# Substitutions in a minibinder against a bacterial GatB/YqeY protein

Our target is a bacterial GatB/YqeY domain-containing protein.

Here is its sequence: MSDLKAKLLEDMKKAMKAKDKERLSVIRMTRSEIKNKEIDSGEALDDQGIIAVIAKQVKQVKDSLADFEKAGKQEVMDKLYREIEILEEYLPEQMSEEEIDKLVDQTIDQVNAANMSDMGKVMGAIMPKIKGKADGSLVSAKVKAKLSN

And here is the minibinder we start from: MPSPESKARILRIGRELAHKLPELREAARELVADGSDEGLIILAEGLREIERYARGEPPDIDALVDLASRLSDDEAMFLFEAWRLVKADREARQ

Predicted structure:
């Protein structure tokens, strides 16, 4: 069993004992998605695979928050921000926008990218460096903005 | 005056999504038991939109946002939870 999978199981048991409904709900949902991925692939996920599942869940919650932001339901939004905080406890430290900008600039320079025809080359070089640490859609948008003239 | 169909939809969605988020089964029962007639009608309409999305139709986010703004916090939370779970499920199957 991977270290992260074992931590999720332990944290689920602790949340049950503490009657922490919000944390329990988040962990149960994460464990369900890990199981689905393992069924689809036919093999157990390692820590990197589990990080990918959790990072995708964070992105999905953030995207859904953006969908409903104009509804004005602040208490609902606060609960979902708490969910993101719980999920992010399992992820590596997230890159700041400044760190992302620097990495994008460095990667563009490293592959000698000049315009949008180089987008694939830049993305191929940068994606391994940001896995689990930054939103790939945000990074893609920043690369596109810098390659567009 | 929510119709029996509106209450049934709320209860069905709670049951169907309970495998991902067990709390939704109980939340649906509480909303039907304690919710205002107007709130249940609006919630059921929002869930109907989510069911269309689940079947492959494009999402009507503006309609969902408008309906959510007219719901209590508990009703809006249920609608939002249903939306994000169905959205995640559809995206995972693509």
């Amino acid at each position: 069993m991977s270290d992260l999978k074992a931590k999720l199981l332990e944290d689920m048991k602790k949340a049950m004992k503490a009657k922490d409904k919000e944390r329990l709900s988040v962990i149960r949902m994460t464990r369900s998605e890990i199981k689905n991925k393992e069924i689809d692939s036919g093999e157990a996920l390692d820590d990197q695979g589990i990080i990918a599942v959790i990072a995708k869940q964070v992105k999905q919650v953030k995207d859904s928050l953006a969908d409903f932001e104009k509804a004005g339901k602040q208490e609902v939004m606060d609960k979902l921000y708490r969910e993101i905080e719980i999920l992010e406890e399992y992820l590596p430290e997230q890159m700041s926008e400044e760190e992302i900008d620097k990495l994008v600039d460095q990667t563009i320079d490293q592959v000698n990218a000049a315009n949008m025809s180089d987008m694939g080359k830049v993305m191929g070089a940068i994606m391994p460096k940001i896995k689990g640490k930054a939103d790939g859609s945000l990074v893609s948008a920043k690369v596109k903005a810098k390659l567009s003239n | 005056m929510p119709s029996p169909e509106s209450k049934a939809r709320i209860l069905r969605i709670g049951r169907e999504l309970a495998h991902k988020l067990p709390e939704l089964r109980e939340a649906a029962r509480e909303l039907v038991a304690d919710g205002s007639d107007e709130g249940l009608i609006i919630l059921a309409e929002g869930l109907r939109e989510i069911e269309r999305y689940a079947r492959g139709e494009p999402p009507d986010i503006d309609a969902l946002v408008d309906l959510a703004s007219r719901l209590s916090d508990d009703e809006a939370m249920f609608l939002f939870e249903a939306w994000r779970l169905v959205k995640a499920d559809r995206e995972a199957r693509q």

Every structure and every effect on binding that follows is computed, not measured.

## 1. K20R

We begin in the binder's first helix with K20R, and predicted affinity stays about the same. The lysine forms a salt bridge with the target's E33. Arginine keeps that bridge, lies against E33 and adds a backbone hydrogen bond with the target's S32. Either positive side chain seems to satisfy the glutamate, so the starting design remains the current lead.

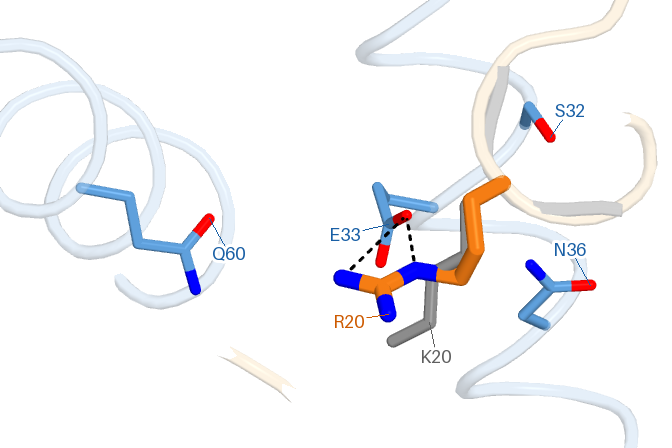
K20R near target S32, E33, N36 and Q60, with the old binder laid onto the new pose, the old side chain gray, the new one orange and target residues blue. These views use one predicted model apiece and draw its polar contacts as dashes; the text follows the consensus of the predictions, so the two can differ.

## 2. L71W

Next comes L71W, in the loop between binder helices 4 and 5, and predicted affinity falls sharply. The leucine uses its backbone to hydrogen-bond with the target's K73. The mutant cannot be placed reliably on the target, so we have no new contacts to read. Perhaps the loop cannot hold a bulky indole ring and keep its shape. We keep the leucine.

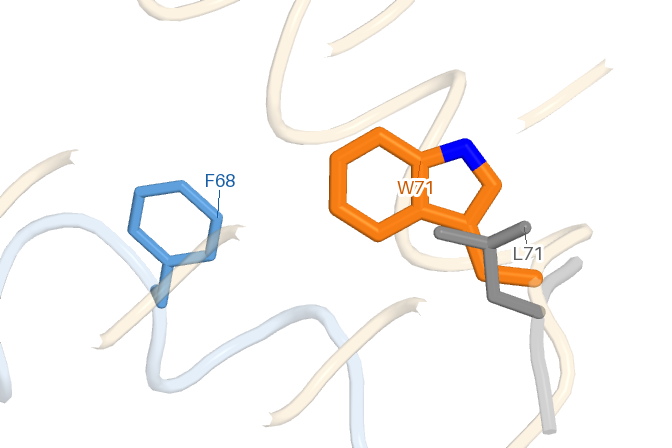
L71W beside target F68, with the mutant laid onto the earlier design's pose.

## 3. S69A

With S69A, in binder helix 4, predicted affinity is essentially unchanged. Serine rests against the target's A71, and alanine does the same. That suggests the hydroxyl contributes little, and that a small side chain is enough for this contact. The substitution is not carried forward.

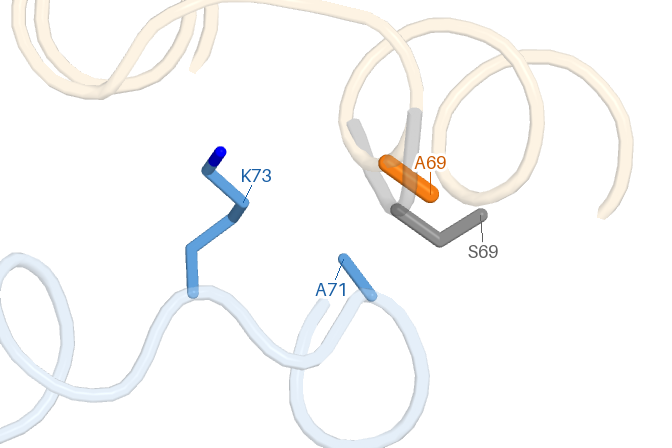
S69A with target A71 and K73.

## 4. A92E

Now look at the far end of binder helix 5, where A92E makes predicted affinity rise. Alanine has no consistent partner on the target. Glutamate, longer and negatively charged, reaches the target's K56, lies alongside it and forms a salt bridge.

Other contacts appear too: binder D73 meets target V76, binder R84 meets target Q60, and, less comfortably, binder E91 comes near the like charge of target D63. The likeliest source of the gain is the new charge pair at a previously unused position. This mutant becomes the current lead.

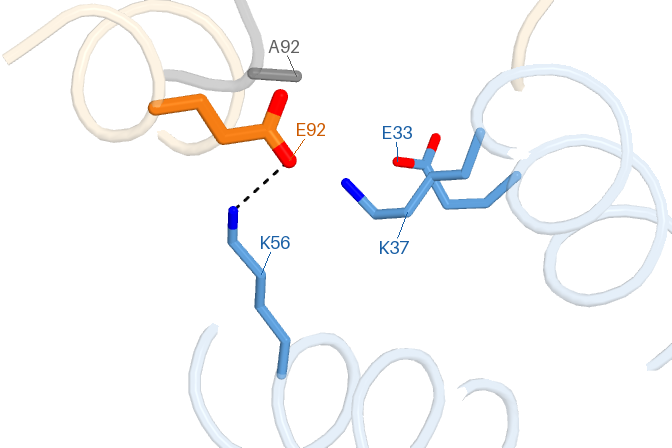
A92E with target E33, K37 and K56.

## 5. L64F

Back in helix 4, we try L64F, and predicted affinity falls. Both side chains touch the target's F68, and you might expect aromatic rings to suit each other. But phenylalanine finds no new partner, and binder I61 loses its contact with target D67. The larger, stiffer ring may nudge this part of the helix out of place. Leucine stays.

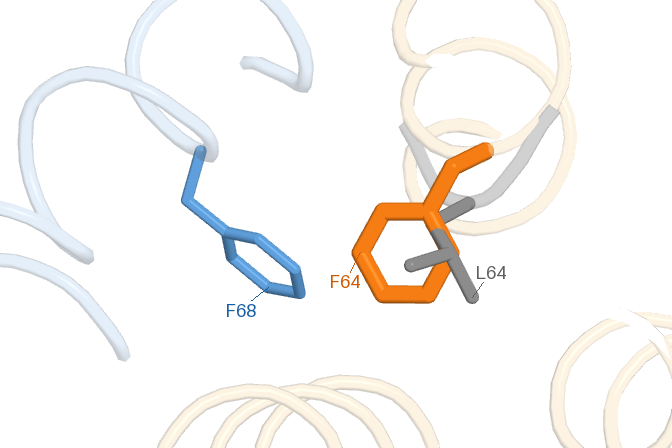
L64F with target F68.

## 6. W83P

W83P sits in the middle of binder helix 5, and here predicted affinity falls a long way. Tryptophan does double duty, hydrogen-bonding to the target's D67 while its ring leans on the target's F68. With proline, the modelling finds no dependable arrangement of the complex.

Proline has neither the aromatic surface nor the hydrogen-bond donor, and it also tends to break helices. This mutant cannot tell us which matters more, and we leave it behind.

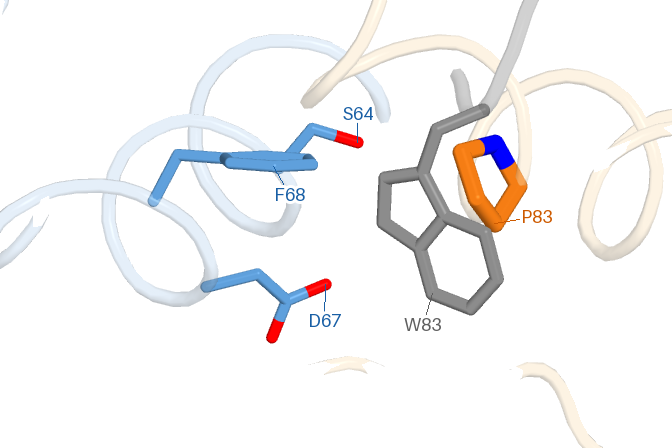
W83P near target S64, D67 and F68, with the mutant laid onto the earlier design's pose.

## 7. E92D

What about E92D, which shortens the acid at the end of helix 5? Predicted affinity holds roughly level. Aspartate keeps the salt bridge to the target's K56, though it no longer lies along that lysine. Binder F80 also loses touch with target L65, and binder R84 with target Q60. So the charge appears to matter more than the length at this position. The current lead keeps E92.

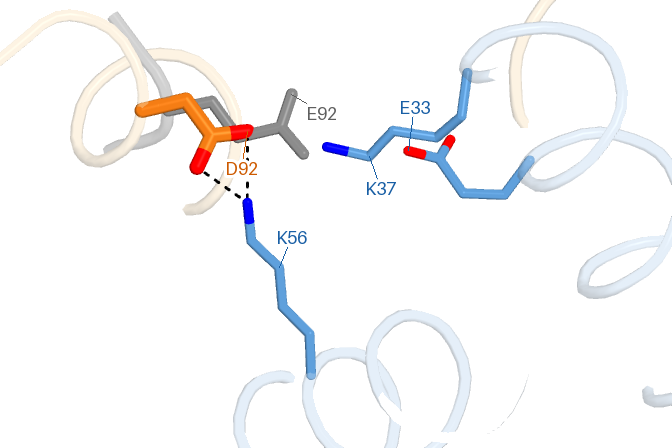
E92D with target E33, K37 and K56.

## 8. V65W

Predicted affinity falls with V65W, in helix 4. The compact valine nestles against the target's K70 and A71. Tryptophan instead lies against the target's D67 and F68 and hydrogen-bonds to the D67 backbone.

Notice what happens around it. Binder W83 loses its own hydrogen bond to D67, while binder M77 and F80 lose contact with target L80 and L65, respectively. The big ring seems to make its contacts at the expense of helix 5, and we stay with valine.

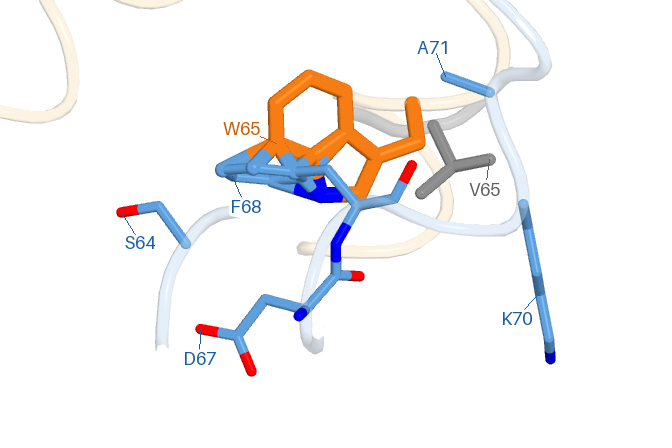
V65W with target S64, D67, F68, K70 and A71.

## 9. F80M

Our next substitution is F80M, in binder helix 5, and predicted affinity rises. Phenylalanine touches the target's S64, L65, F68 and L80. Methionine keeps F68, gives up the others and picks up the target's V76. Farther off, the salt bridge between binder K20 and target E33, seen in the starting design, reappears.

The contacts alone do not explain the gain. One possibility is that a flexible hydrophobic chain settles into this largely nonpolar patch more easily than a rigid ring. The current lead now carries A92E and F80M.

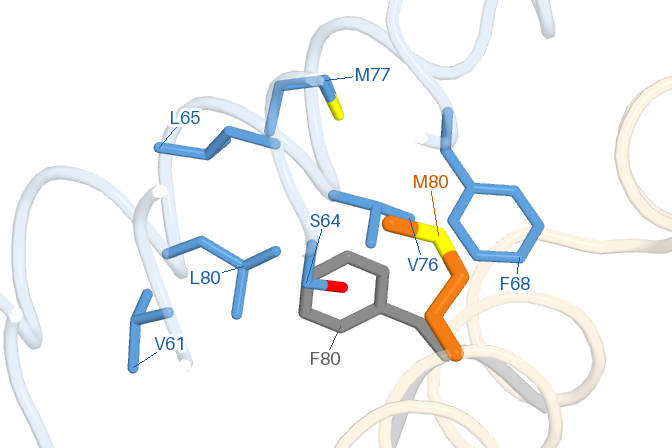
F80M with the target's V61, S64, L65, F68, V76, M77 and L80.

## 10. M77L

One turn back along that helix, M77L leaves predicted affinity about where it is. The binder's methionine touches target V76 and L80, whereas leucine touches target V76 and K79. This looks like an even trade between hydrophobic side chains of similar size. We carry on with methionine.

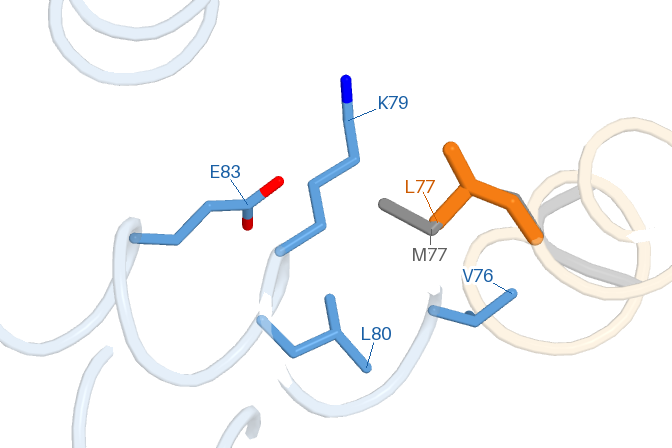
Binder M77L with target V76, K79, L80 and E83.

## 11. R84A

Still in helix 5, we make R84A, and predicted affinity falls. Arginine stretches across the target's Q60, V61 and S64 and forms a salt bridge with the target's E83. Alanine only grazes Q60 and S64. The cost probably comes from giving up both contact surface and charge, although we cannot separate their contributions. Arginine is retained.

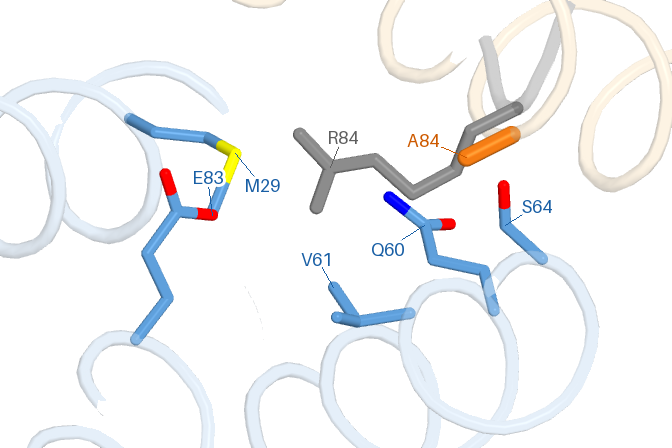
R84A with target M29, Q60, V61, S64 and E83.

## 12. E23D

Over in binder helix 2, E23D brings a rise in predicted affinity. Glutamate merely brushes the target's S25. Aspartate sits against S25, hydrogen-bonds to it and forms a salt bridge with the target's R28. Next door, binder P22 gains a contact with target S32.

The charge is the same, so the explanation is presumably geometric: the shorter side chain holds its carboxylate where the serine and arginine can both use it. E23D joins A92E and F80M in the current lead.

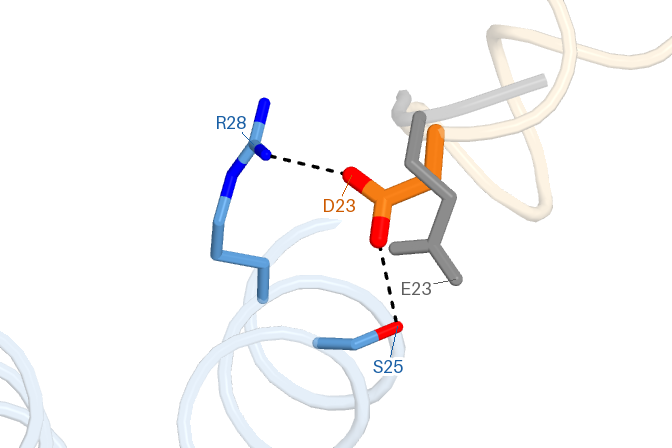
E23D with target S25 and R28.

## 13. D73E

D73E lengthens an acid at the start of binder helix 5, and predicted affinity falls. Aspartate forms a salt bridge with the target's K73 and touches its V76, while sitting near the like charge of its E75.

Glutamate touches all of these and adds a hydrogen bond to the V76 backbone. Yet the salt bridge is gone, E75 is still close, and binder M77 loses target L80. The longer acid apparently keeps the repulsion while giving up the attraction, so aspartate stays.

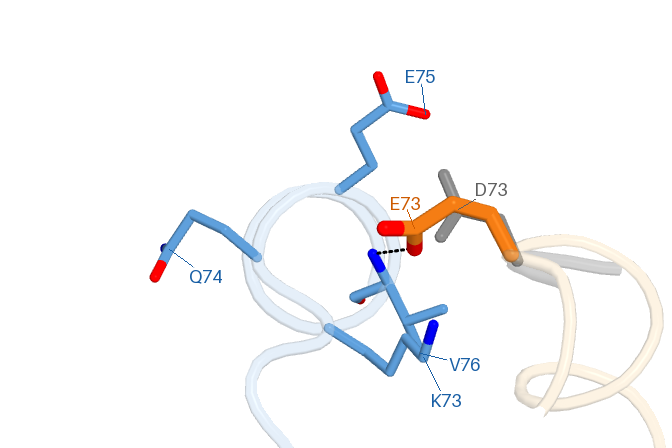
D73E with target K73, Q74, E75 and V76.

## 14. K20R

We return to K20R in helix 1, now on the current lead, and see no real change in predicted affinity. Lysine and arginine each pair with the target's E33, although with arginine, binder H19 loses its backbone hydrogen bond to target S32. As before, either positive residue seems to serve, and we keep lysine.

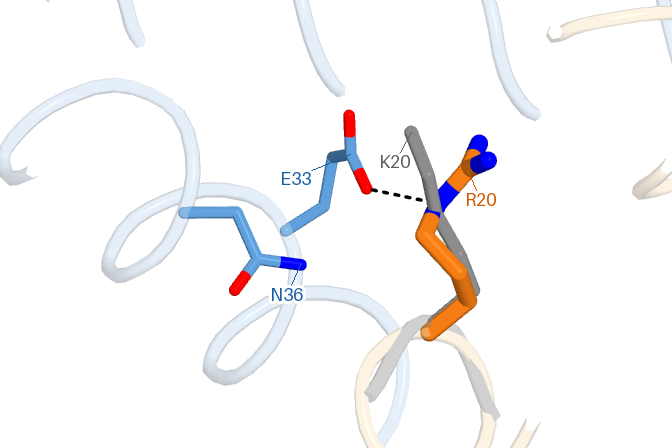
K20R with target E33 and N36.

## 15. L21R

In the loop between binder helices 1 and 2, L21R makes predicted affinity fall. Leucine lies against the target's M29, a natural hydrophobic match. Arginine still touches M29, but its binder neighbors let go: H19 loses its backbone hydrogen bond to target N36, P22 its contact with target S32, and D23 its hydrogen bond to target S25. A long, charged side chain here plausibly unsettles the whole stretch. The current lead keeps leucine.

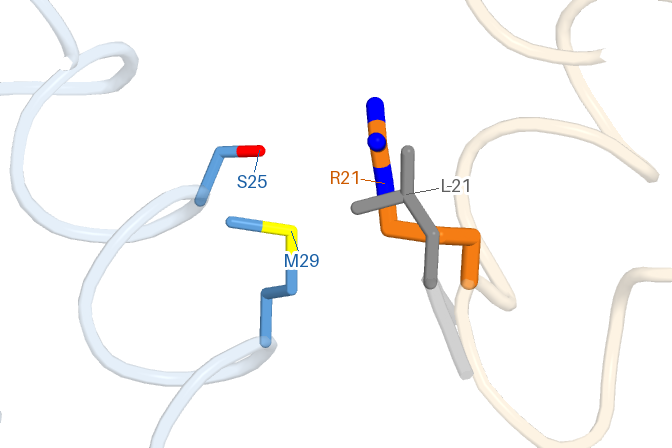
L21R with target S25 and M29.

## 16. M77L

M77L, in helix 5, is tried again with E23D now in place, and predicted affinity hardly moves. Leucine again keeps target V76 and exchanges target L80 for K79. This time binder R84 also loses its salt bridge to target E83, which hints that this bridge is not all the arginine offers. Methionine remains.

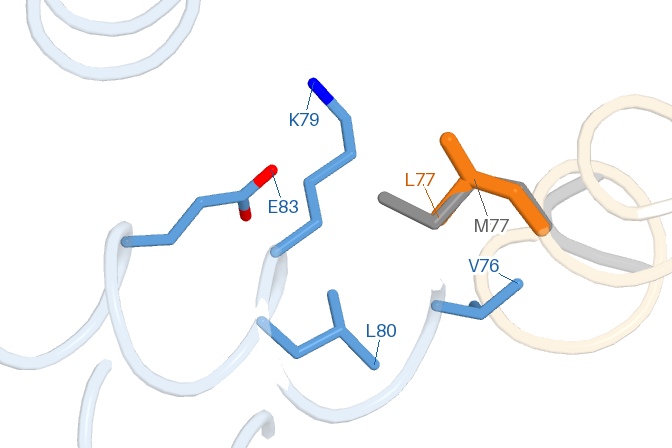
Binder M77L beside target V76, K79, L80 and E83.

## The final design

The best design overall is the mutant from step 12, carrying E23D, F80M and A92E. Its predicted affinity is far above that of the starting design, and its interface is modelled with confidence.

Here is its sequence: MPSPESKARILRIGRELAHKLPDLREAARELVADGSDEGLIILAEGLREIERYARGEPPDIDALVDLASRLSDDEAMFLMEAWRLVKADREERQ

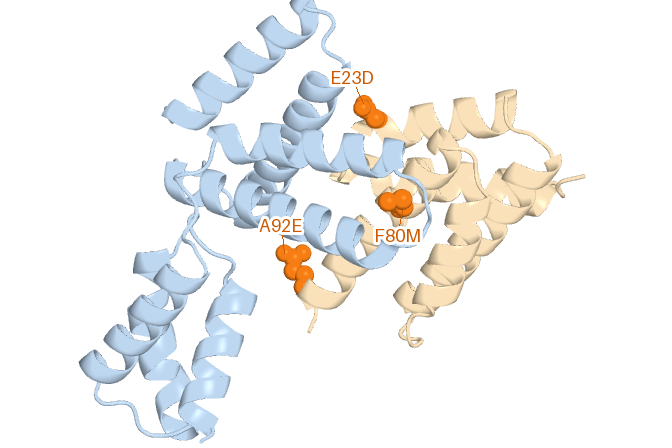
The whole final complex, with the target pale blue, the binder pale orange and the side chains from E23D, F80M and A92E as orange spheres.

So what does this target want from a binder? The predictions favor a hydrophobic center around the target's F68 and V76, supplied by binder L64, V65, A68, M77, M80 and W83. They prefer leucine at 64 and valine at 65 to the aromatics tried, methionine to phenylalanine at 80, and keeping the tryptophan at 83, which also hydrogen-bonds to target D67. Position 77 accepts methionine or leucine, and 69 serine or alanine.

Around that center, they favor complementary charges with suitable reach. Aspartate beats glutamate at binder 23, facing target S25 and R28, and at binder 73, facing target K73. Either acid serves at 92, opposite target K56, and either lysine or arginine at 20, opposite target E33. They also favor a long arginine at 84, across target Q60, V61 and S64, and a hydrophobic leucine at 21, against target M29.

What the predictions discourage is extra bulk at binder 64 or 65, arginine at 21, trimming 84 to alanine and, most strongly, tryptophan in the loop at 71 or proline in the helix at 83.